Biochemist: The target is a nucleotidyltransferase from Flavobacterium: MENQDIRWKQRFQHFVNAFKQLKNAKQLKSERAFTELELQGVIQAFEVSQELSWKVMKDFLEEQGKTDLFGSKNAVKEAFNVGLILNGEIWLEMIKSRNITSHIYDQTEVLAILEIILNDYFPVFIGFEEKMKTYL

The starting antibody Fv, with each chain numbered sequentially: VH: EVKLQESGPGLVAPSQSLSITCTVSGFSLTSYDDNWVRQPPGKGLEWLGMIDSAGFTDYNSALKSRLSISKDNSKSQVFLKMNSLQTDDTARYYCARNGDPDLEDFEVYWGQGTSVTVSS VL: DIELTQSPASLAVSLGQRATISCRASKSLTNGDIDNLFWYQQKPGQPPKLLIYLLSNRASGVPDRFWGSGSGTDFTLNIHPVEEEDAATYYCQHASSNTITFGAGTKLEIK

Modelled complex:
């Protein structure tokens, strides 16, 4: 099996690309305030990164023989149980935040969640990216 | 408004291939998973397979060697292909969109199905 | 893979009475904190309609007279009181990350 033929590795490439947008956003924030369009782009990059990360977990665990997973909470809990991820509670908070971002239009709420994404969730994505790279 | 509509050949000779198209609207195929399910006349539901938002597929293990599911996101179409049809493949074929459990959306939307008869 | 056995295959219930439909799984459907069991209703000439998701949660627009219960390998769908519009076939269903399994169905008729 070539690395590109393994499902979680293919999905992980999509995660790396989506997460690159969050990396770019963190750099931009250090330089200036976001425009309204950029705020929406950062939110979308978070939503895509969060979705791809738990699906990478699911695909990885499926390759290891775990085939009874259903949904993101189940995948995150199992990934934590087997030691694939360390910050299980923060990963579960990301699921809640993703729900919130799909329903908000209030600028105050958007800015609040953006701070959580870039300060609290971003390092967890970094750790996940590094961990999964060790299995390539 | 979420809608799915299946379109297929109706009548197929044994040993031929089946191709069915599911045309969707009201959602993006890049955001949701789609399933194929069939139902022989007077019988129960049988899951055939699925294609996820990223295009990865899973199949009913008993039928996997004869099935291929694909999609065209830009045309909002999901495709089912089944090879080597026999008379017991006669059924109504449905496509269905899963909910998104992360959004606590468990609604499943079904097409009306398309009837396929395999007969000499 | 998981097999789902429904019983009975059919039943006839008087208007206003209780219908109880059983679904038994070949292994536990409990996965972490959730039970991956669903119930569908299918009326003649129509596609299936979701009634119950994740063991006991009613789908949107499903009346309180439908409820699911059970655990592990043994599950039930209850309908009380039964109304004329409930004449249908009911399927239990299990879903995992890469497989969906349906029970064989239970046909409910109104006496």
């Amino acid at each position: 099996m070539e690395n590109q033929d393994i499902r979680w590795k293919q999905r992980f490439q999509h995660f790396v690309n989506a997460f690159k947008q969050l990396k770019n956003a963190k750099q931009l924030k250090s330089e200036r305030a976001f425009t309204e369009l950029e705020l929406q782009g950062v939110i979308q990059a978070f939503e895509v990164s969060q979705e791809l990360s738990w699906k990478v977990m699911k695909d990885f665990l499926e390759e290891q023989g775990k085939t009874d997973l259903f949904g993101s909470k189940n995948a995150v809990k199992e990934a934590f149980n087997v030691g694939l991820i360390l910050n299980g509670e923060i990963w579960l908070e990301m699921i809640k935040s993703r729900n919130i971002t799909s329903h908000i239009y209030d600028q105050t709420e958007v800015l609040a969640i953006l701070e959580i994404i870039l300060n609290d969730y971003f390092p967890v994505f970094i750790g996940f990216e590094e961990k999964m790279k060790t299995y390539l | 408004e979420v809608k799915l509509q299946e379109s297929g050949p109706g009548l197929v000779a044994p040993s031929q291939s089946l191709s069915i198209t599911c045309t969707v609207s009201g959602f993006s195929l890049t955001s949701y998973d789609d399933n194929w399910v069939r139902q022989p006349p007077g019988k129960g539901l049988e899951w055939l397979g699925m294609i996820d938002s990223a295009g990865f597929t899973d199949y009913n293990s008993a039928l996997k060697s004869r099935l291929s599911i694909s999609k065209d996101n830009s045309k909002s179409q999901v495709f089912l292909k089944m090879n080597s049809l026999q008379t017991d493949d006669t059924a109504r074929y449905y496509c269905a969109r899963n909910g998104d459990p992360d959004l606590e959306d468990f609604e499943v939307y079904w097409g009306q199905g398309t009837s396929v008869t395999v007969s000499s | 893979d998981i097999e789902l056995t429904q019983s009975p295959a059919s039943l006839a219930v008087s208007l206003g009475q209780r219908a109880t439909i059983s679904c038994r799984a070949s292994k536990s459907l409990t996965n972490g904190d959730i039970d991956n069991l669903f119930w569908y209703q299918q009326k003649p000439g129509q596609p299936p309609k979701l009634l119950i998701y994740l063991l006991s949660n009613r789908a949107s627009g499903v009346p309180d007279r439908f409820w699911g219960s059970g655990s592990g390998t043994d599950f039930t769908l209850n309908i009380h009181p039964v109304e004329e519009e409930d004449a249908a076939t009911y399927y239990c269903q299990h879903a995992s990350s890469n497989t969906i399994t349906f029970g064989a169905g239970t046909k409910l008729e109104i006496k």

Structural biologist: All structures and outcomes here come from computation, not experiment.

Biochemist: Say whether heavy S53→R with heavy D102→S raises binding.

Structural biologist: It doesn't; predicted binding falls sharply. Heavy S53 hydrogen-bonds to target K55, and heavy D102 to target W54 and S72. The variant has no reliable pose, so neither edit can be singled out. The starting design remains the template, our best so far.

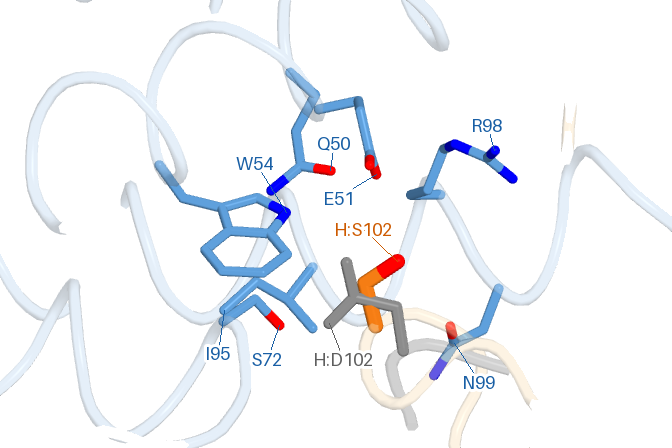
Heavy D102→S near target W54, S72 and N99, with the old side chain gray, the new orange and target residues blue. Only one of the repeated predictions is pictured each time, with dashes for its possible hydrogen bonds; the text goes by what most predictions agree on, which may be fewer bonds.

Biochemist: Which direction does binding move with heavy D100→A?

Structural biologist: Downward, in the prediction. This CDR-H3 aspartate forms a salt bridge with target R98, whereas alanine makes no lasting contact. Neighboring heavy D102 also loses its bond to target S72, so the acid may help position the loop.

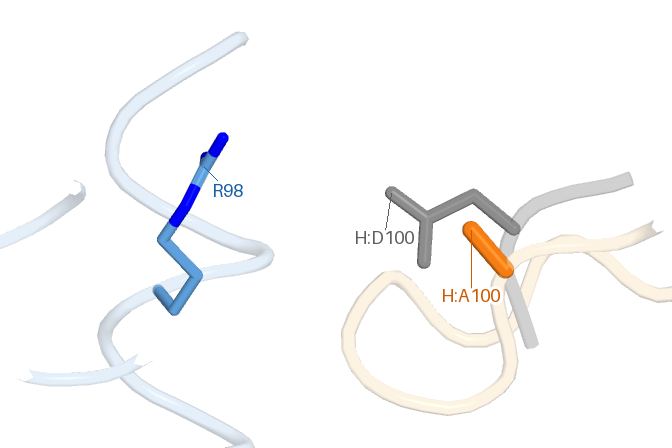
Heavy D100→A beside target R98.

Biochemist: Is binding stronger or weaker with light G32→P?

Structural biologist: Neither; it is predicted to be about equal. This CDR-L1 glycine has no stable contact. Proline only grazes target N74, while light N31 loses its hydrogen bond to that residue.

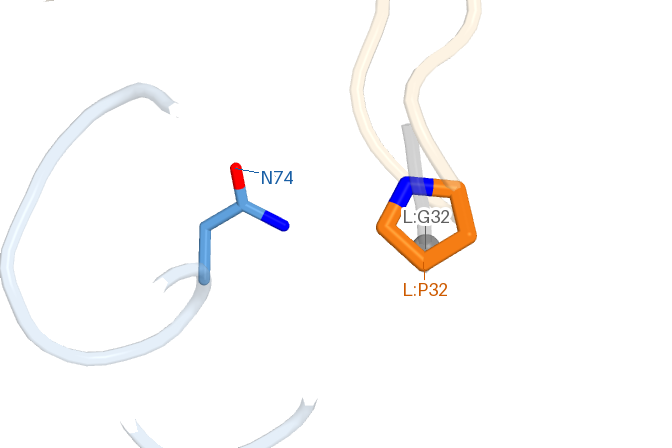
Light G32→P beside target N74.

Biochemist: Is heavy A54→E worth making?

Structural biologist: Probably, yes; a gain in binding is predicted. Alanine in CDR-H2 just brushes target R11. Glutamate reaches further, hydrogen-bonding to target H14 and packing against L52, and its charge plausibly suits the nearby arginine. This becomes the template.

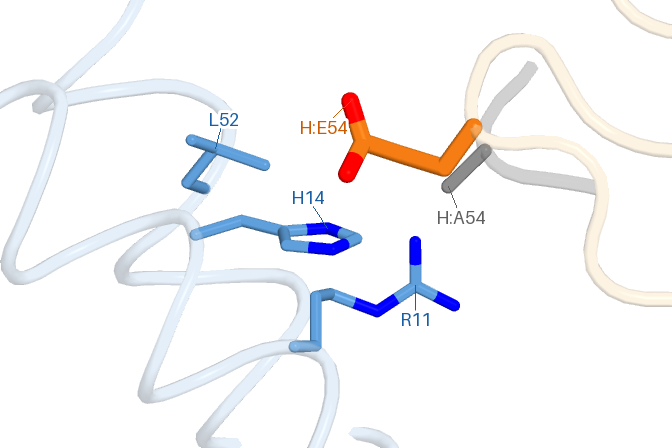
Heavy A54→E among target R11, H14 and L52.

Biochemist: After heavy D100→W and heavy D102→Y, does the binder attach better?

Structural biologist: No, it is modelled to attach less well. Tryptophan trades the salt bridge with target R98 for packing on W54, F70 and G71. Tyrosine bonds to target R98 instead of W54 and S72. Aromatic packing may not repay the loss of acids beside an arginine, though the edits' effects are entangled.

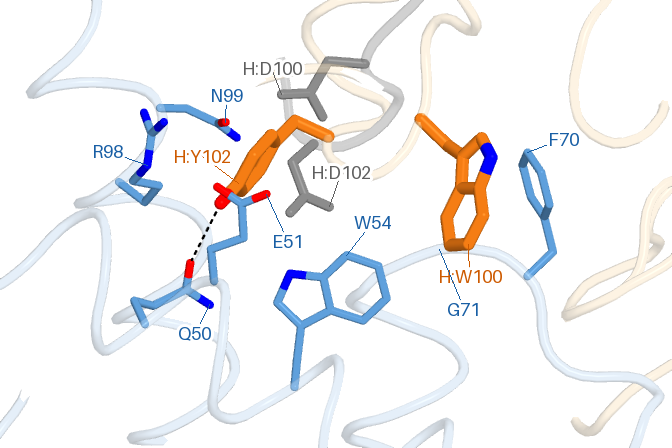
Heavy D100→W and D102→Y near target W54, F70 and R98.

Biochemist: Say whether light G32→L raises binding.

Structural biologist: It doesn't; predicted binding is flat. Leucine rests against target K77 and E78, which glycine did not reach. Contact with such flexible, charged side chains may be worth little by itself. The template keeps glycine.

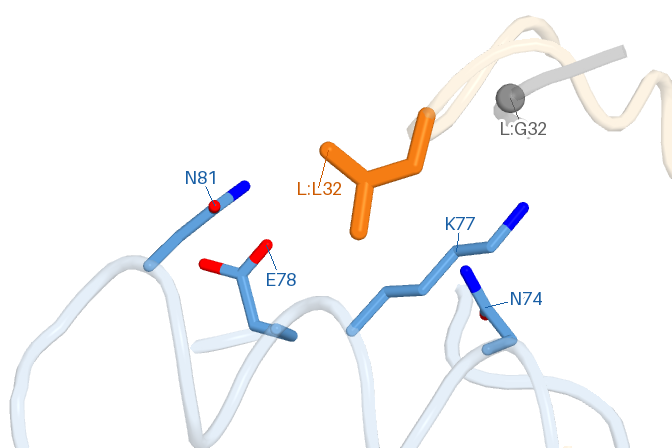
Light G32→L beside target K77 and E78.

Biochemist: Which way does binding go with light N98→S?

Structural biologist: Nowhere; it is computed to stay level. Asparagine in CDR-L3 packs against target E62. Serine hydrogen-bonds to that glutamate, but light S97 stops doing so, which looks like an even exchange.

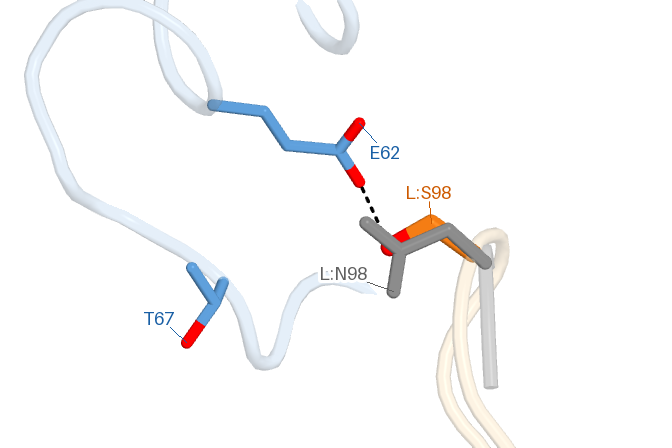
Light N98→S near target E62 and T67.

Biochemist: Stronger or weaker binding for heavy S53→Y with heavy F56→E?

Structural biologist: Much weaker, by prediction. The edits remove serine's bond to target K55 and the phenyl ring lying against target R7, Q10 and R11. No dependable pose emerges, so I can't say what replaces those contacts.

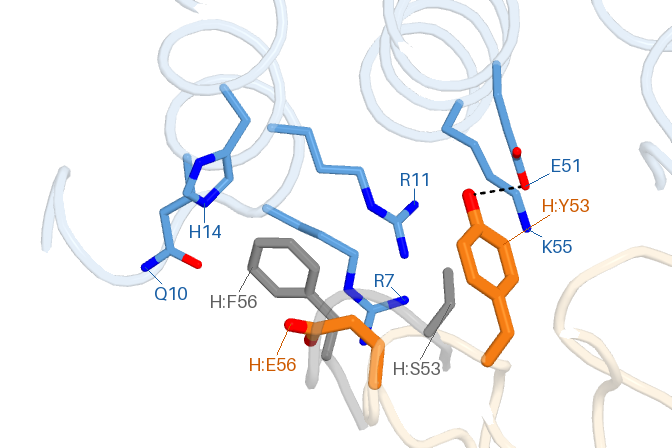
Heavy S53→Y and F56→E near target R7, R11 and K55.

Biochemist: What about light S96→G? Is it worth it?

Structural biologist: Not for binding; no change is expected. Serine packs against target D68, while glycine only skims T67, D68 and L69. Light S97 gains bonds to the target's T67 backbone but loses its bond to E62, perhaps balancing out.

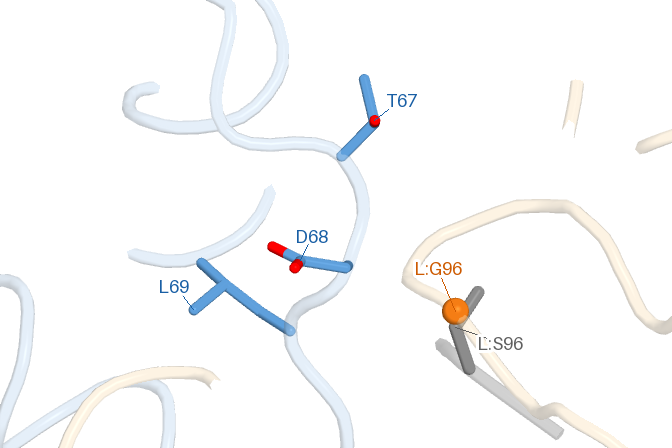
Light S96→G beside target T67, D68 and L69.

Biochemist: Does the binder hold the target better after heavy E54→R?

Structural biologist: No, it is predicted to hold less well. Arginine keeps the packing on target L52 and finds a salt bridge with E51, but gives up glutamate's bond to H14. A positive charge probably suits the neighborhood of target R11 less, even with a partner available.

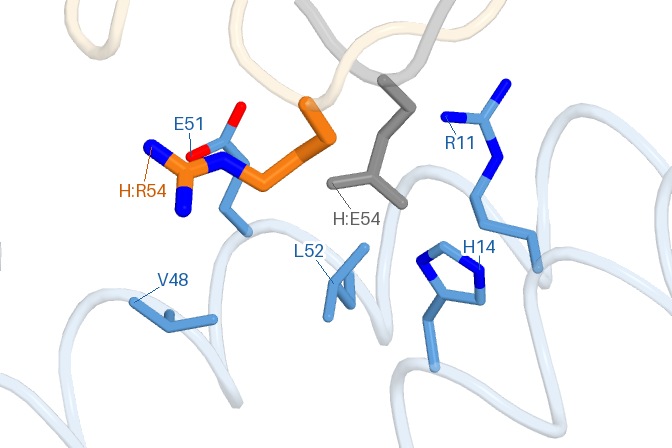
Heavy E54→R among target R11, H14, E51 and L52.

Biochemist: Say whether heavy S53→Y with heavy F56→K raises binding.

Structural biologist: It doesn't; predicted binding drops steeply, with no trustworthy pose. The serine bond to target K55 and the ring against R7, Q10 and R11 are again removed. Either charge at heavy 56 fares badly, but both come with tyrosine at heavy 53, which could be responsible.

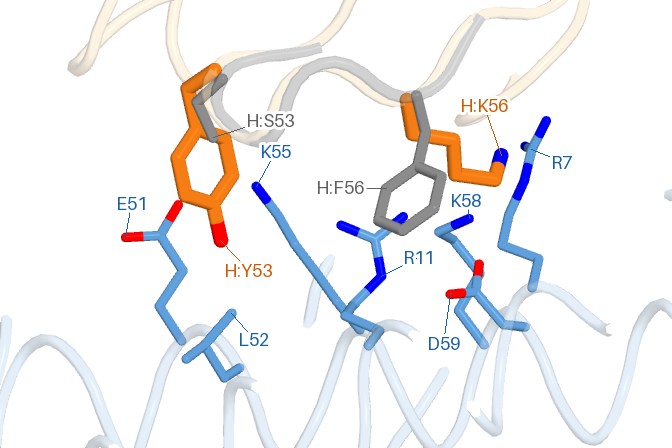
Heavy S53→Y and F56→K, laid onto the earlier design's pose, near target R7, R11 and K55.

Biochemist: Where does binding move with heavy S53→E and light S97→R?

Structural biologist: Far downward, in the model. Glutamate turns the hydrogen bond with target K55 into a salt bridge, but sits close to the like-charged target E51. Arginine packs on target K58 and E62, losing serine's hydrogen bonds to E62 and the L69 backbone. Repulsion, lost bonds or both could be the cause.

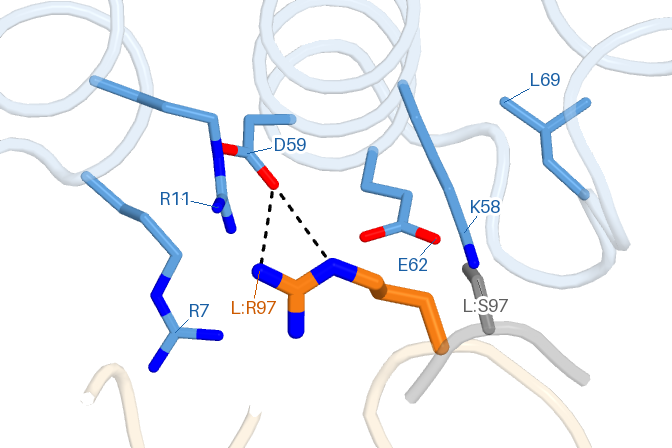
Light S97→R near target K58, E62 and L69.

Biochemist: Does heavy T57→V make binding stronger or weaker?

Structural biologist: Neither; the prediction is about equal. Both residues hydrogen-bond to target R7 through their own backbone, so threonine's hydroxyl seems dispensable.

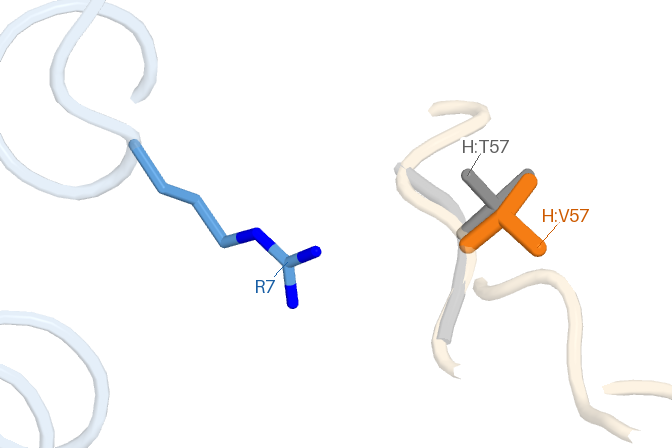
Heavy T57→V beside target R7.

Biochemist: Is heavy F106→Y with light G32→L worthwhile?

Structural biologist: Probably, yes; a large gain in binding is predicted. Phenylalanine in CDR-H3 packs on target F70, whereas tyrosine hardly meets it. Leucine, unlike glycine, lies against target K77, E78 and N81, and its backbone bonds to K77. CDR-H3 also rearranges its contacts, with heavy D100 packing on target W54 and heavy D102 giving up its bond there.

Leucine alone made no predicted difference, so the gain seems to need tyrosine, by itself or in combination. Tyrosine's own contacts don't explain it. This becomes the template.

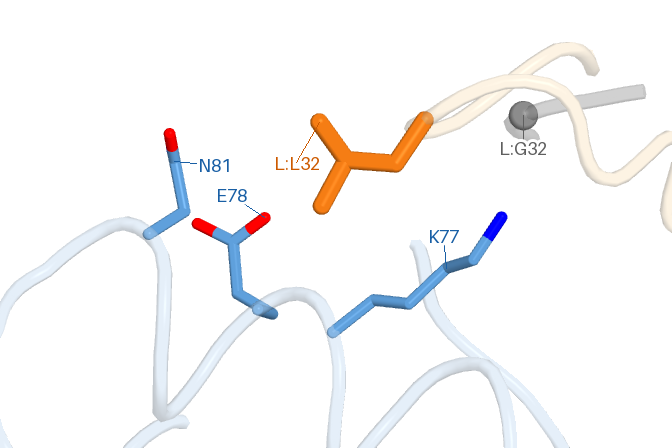
Light G32→L against target K77, E78 and N81.

Biochemist: With heavy E104→H and light N98→Y, does the binder attach better?

Structural biologist: No, far less well, as modelled. The CDR-H3 glutamate bonds to target H103 and, through its backbone, N99; histidine only grazes K73 and N99. Tyrosine loses asparagine's bond to target E62 but adds bonds to K58 and D59. Those additions evidently don't compensate, though either edit could drive the decline.

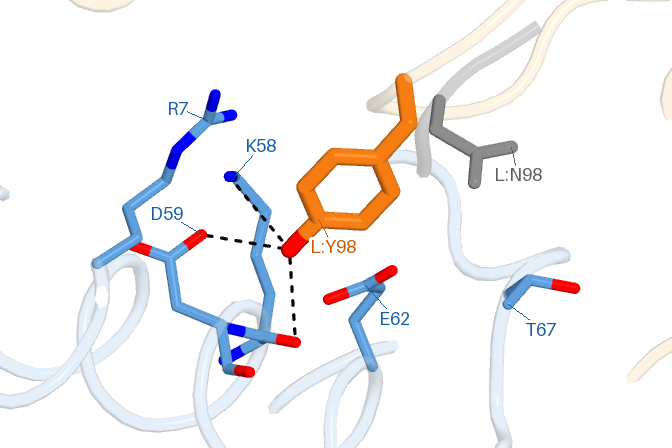
Light N98→Y near target K58, D59 and E62.

Biochemist: Say whether light F38→W with light S96→K raises binding.

Structural biologist: It doesn't; it is predicted to lower it. Tryptophan packs on target F70 as phenylalanine does, and lysine, like serine in this template, only skims the target loop around T67 and L69. These contacts explain little. Further off, heavy E54 loses packing on target H14 and heavy D100 on W54, hinting at a shifted fit.

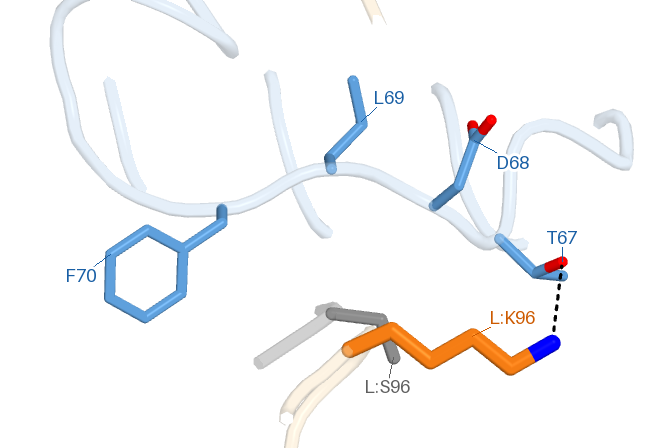
Light S96→K near target T67, D68 and L69.

Biochemist: Which direction does binding take with light N36→F?

Structural biologist: Steeply downward, by prediction. This CDR-L1 asparagine packs on target F70 and hydrogen-bonds to N74. Phenylalanine touches both but cannot make that bond, and the same heavy-chain packing on target H14 and W54 disappears. The site seems to prefer a compact polar side chain.

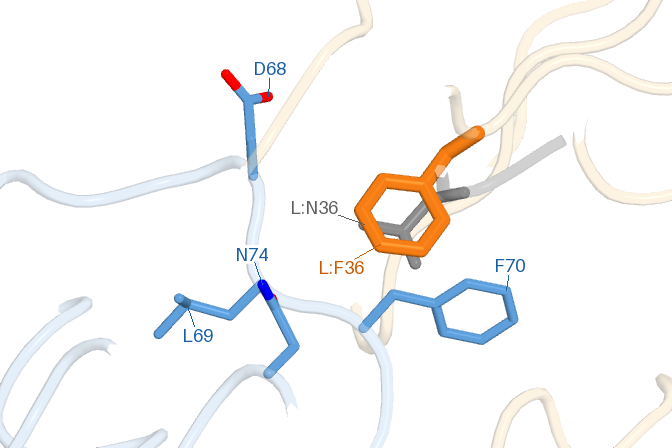
Light N36→F beside target F70 and N74.

Biochemist: Which design comes out best overall?

Structural biologist: The template carrying heavy A54→E, heavy F106→Y and light G32→L. It has a confidently modelled interface and is predicted to bind far better than the start: VH: EVKLQESGPGLVAPSQSLSITCTVSGFSLTSYDDNWVRQPPGKGLEWLGMIDSEGFTDYNSALKSRLSISKDNSKSQVFLKMNSLQTDDTARYYCARNGDPDLEDYEVYWGQGTSVTVSS VL: DIELTQSPASLAVSLGQRATISCRASKSLTNLDIDNLFWYQQKPGQPPKLLIYLLSNRASGVPDRFWGSGSGTDFTLNIHPVEEEDAATYYCQHASSNTITFGAGTKLEIK

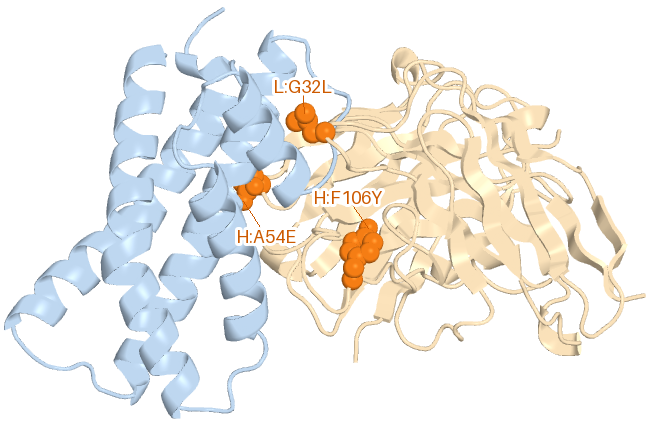
The final complex, with the target pale blue, the binder pale orange and side chains that differ from the start as orange spheres.

Biochemist: So what does this target want from a binder?

Structural biologist: The predictions favor acids facing its basic patch around R7 and R11. In the best design, heavy D52 and E54 pair with target R11 and heavy D58 with R7, while heavy F56 packs across both arginines. They also favor keeping small, polar heavy S53 at target K55, although it is only ever changed alongside another residue.

In CDR-H3, the predictions favor retaining heavy D100, D102 and E104. Their partners can shift: heavy D100 ends up bonded to target S72 rather than R98, heavy D102 to the S72 and K73 backbone, and heavy E104 to N99 and H103. Heavy Y106 is favored together with light L32, which lies against target K77, E78 and N81.

Target F70 is surrounded by heavy P101 and light N36, F38 and A95, with light N36 also supplying a hydrogen bond to target N74. Light S97 grips the backbone of the target loop at T67 and L69. Heavy 57 and light 96 and 98 tolerate the modest changes tried.

The predictions argue against arginine at heavy 54, alanine at heavy 100 and phenylalanine at light 36 and, less certainly, against larger residues at heavy 53 or light 97. Added contacts count for little here when they displace well-placed polar bonds.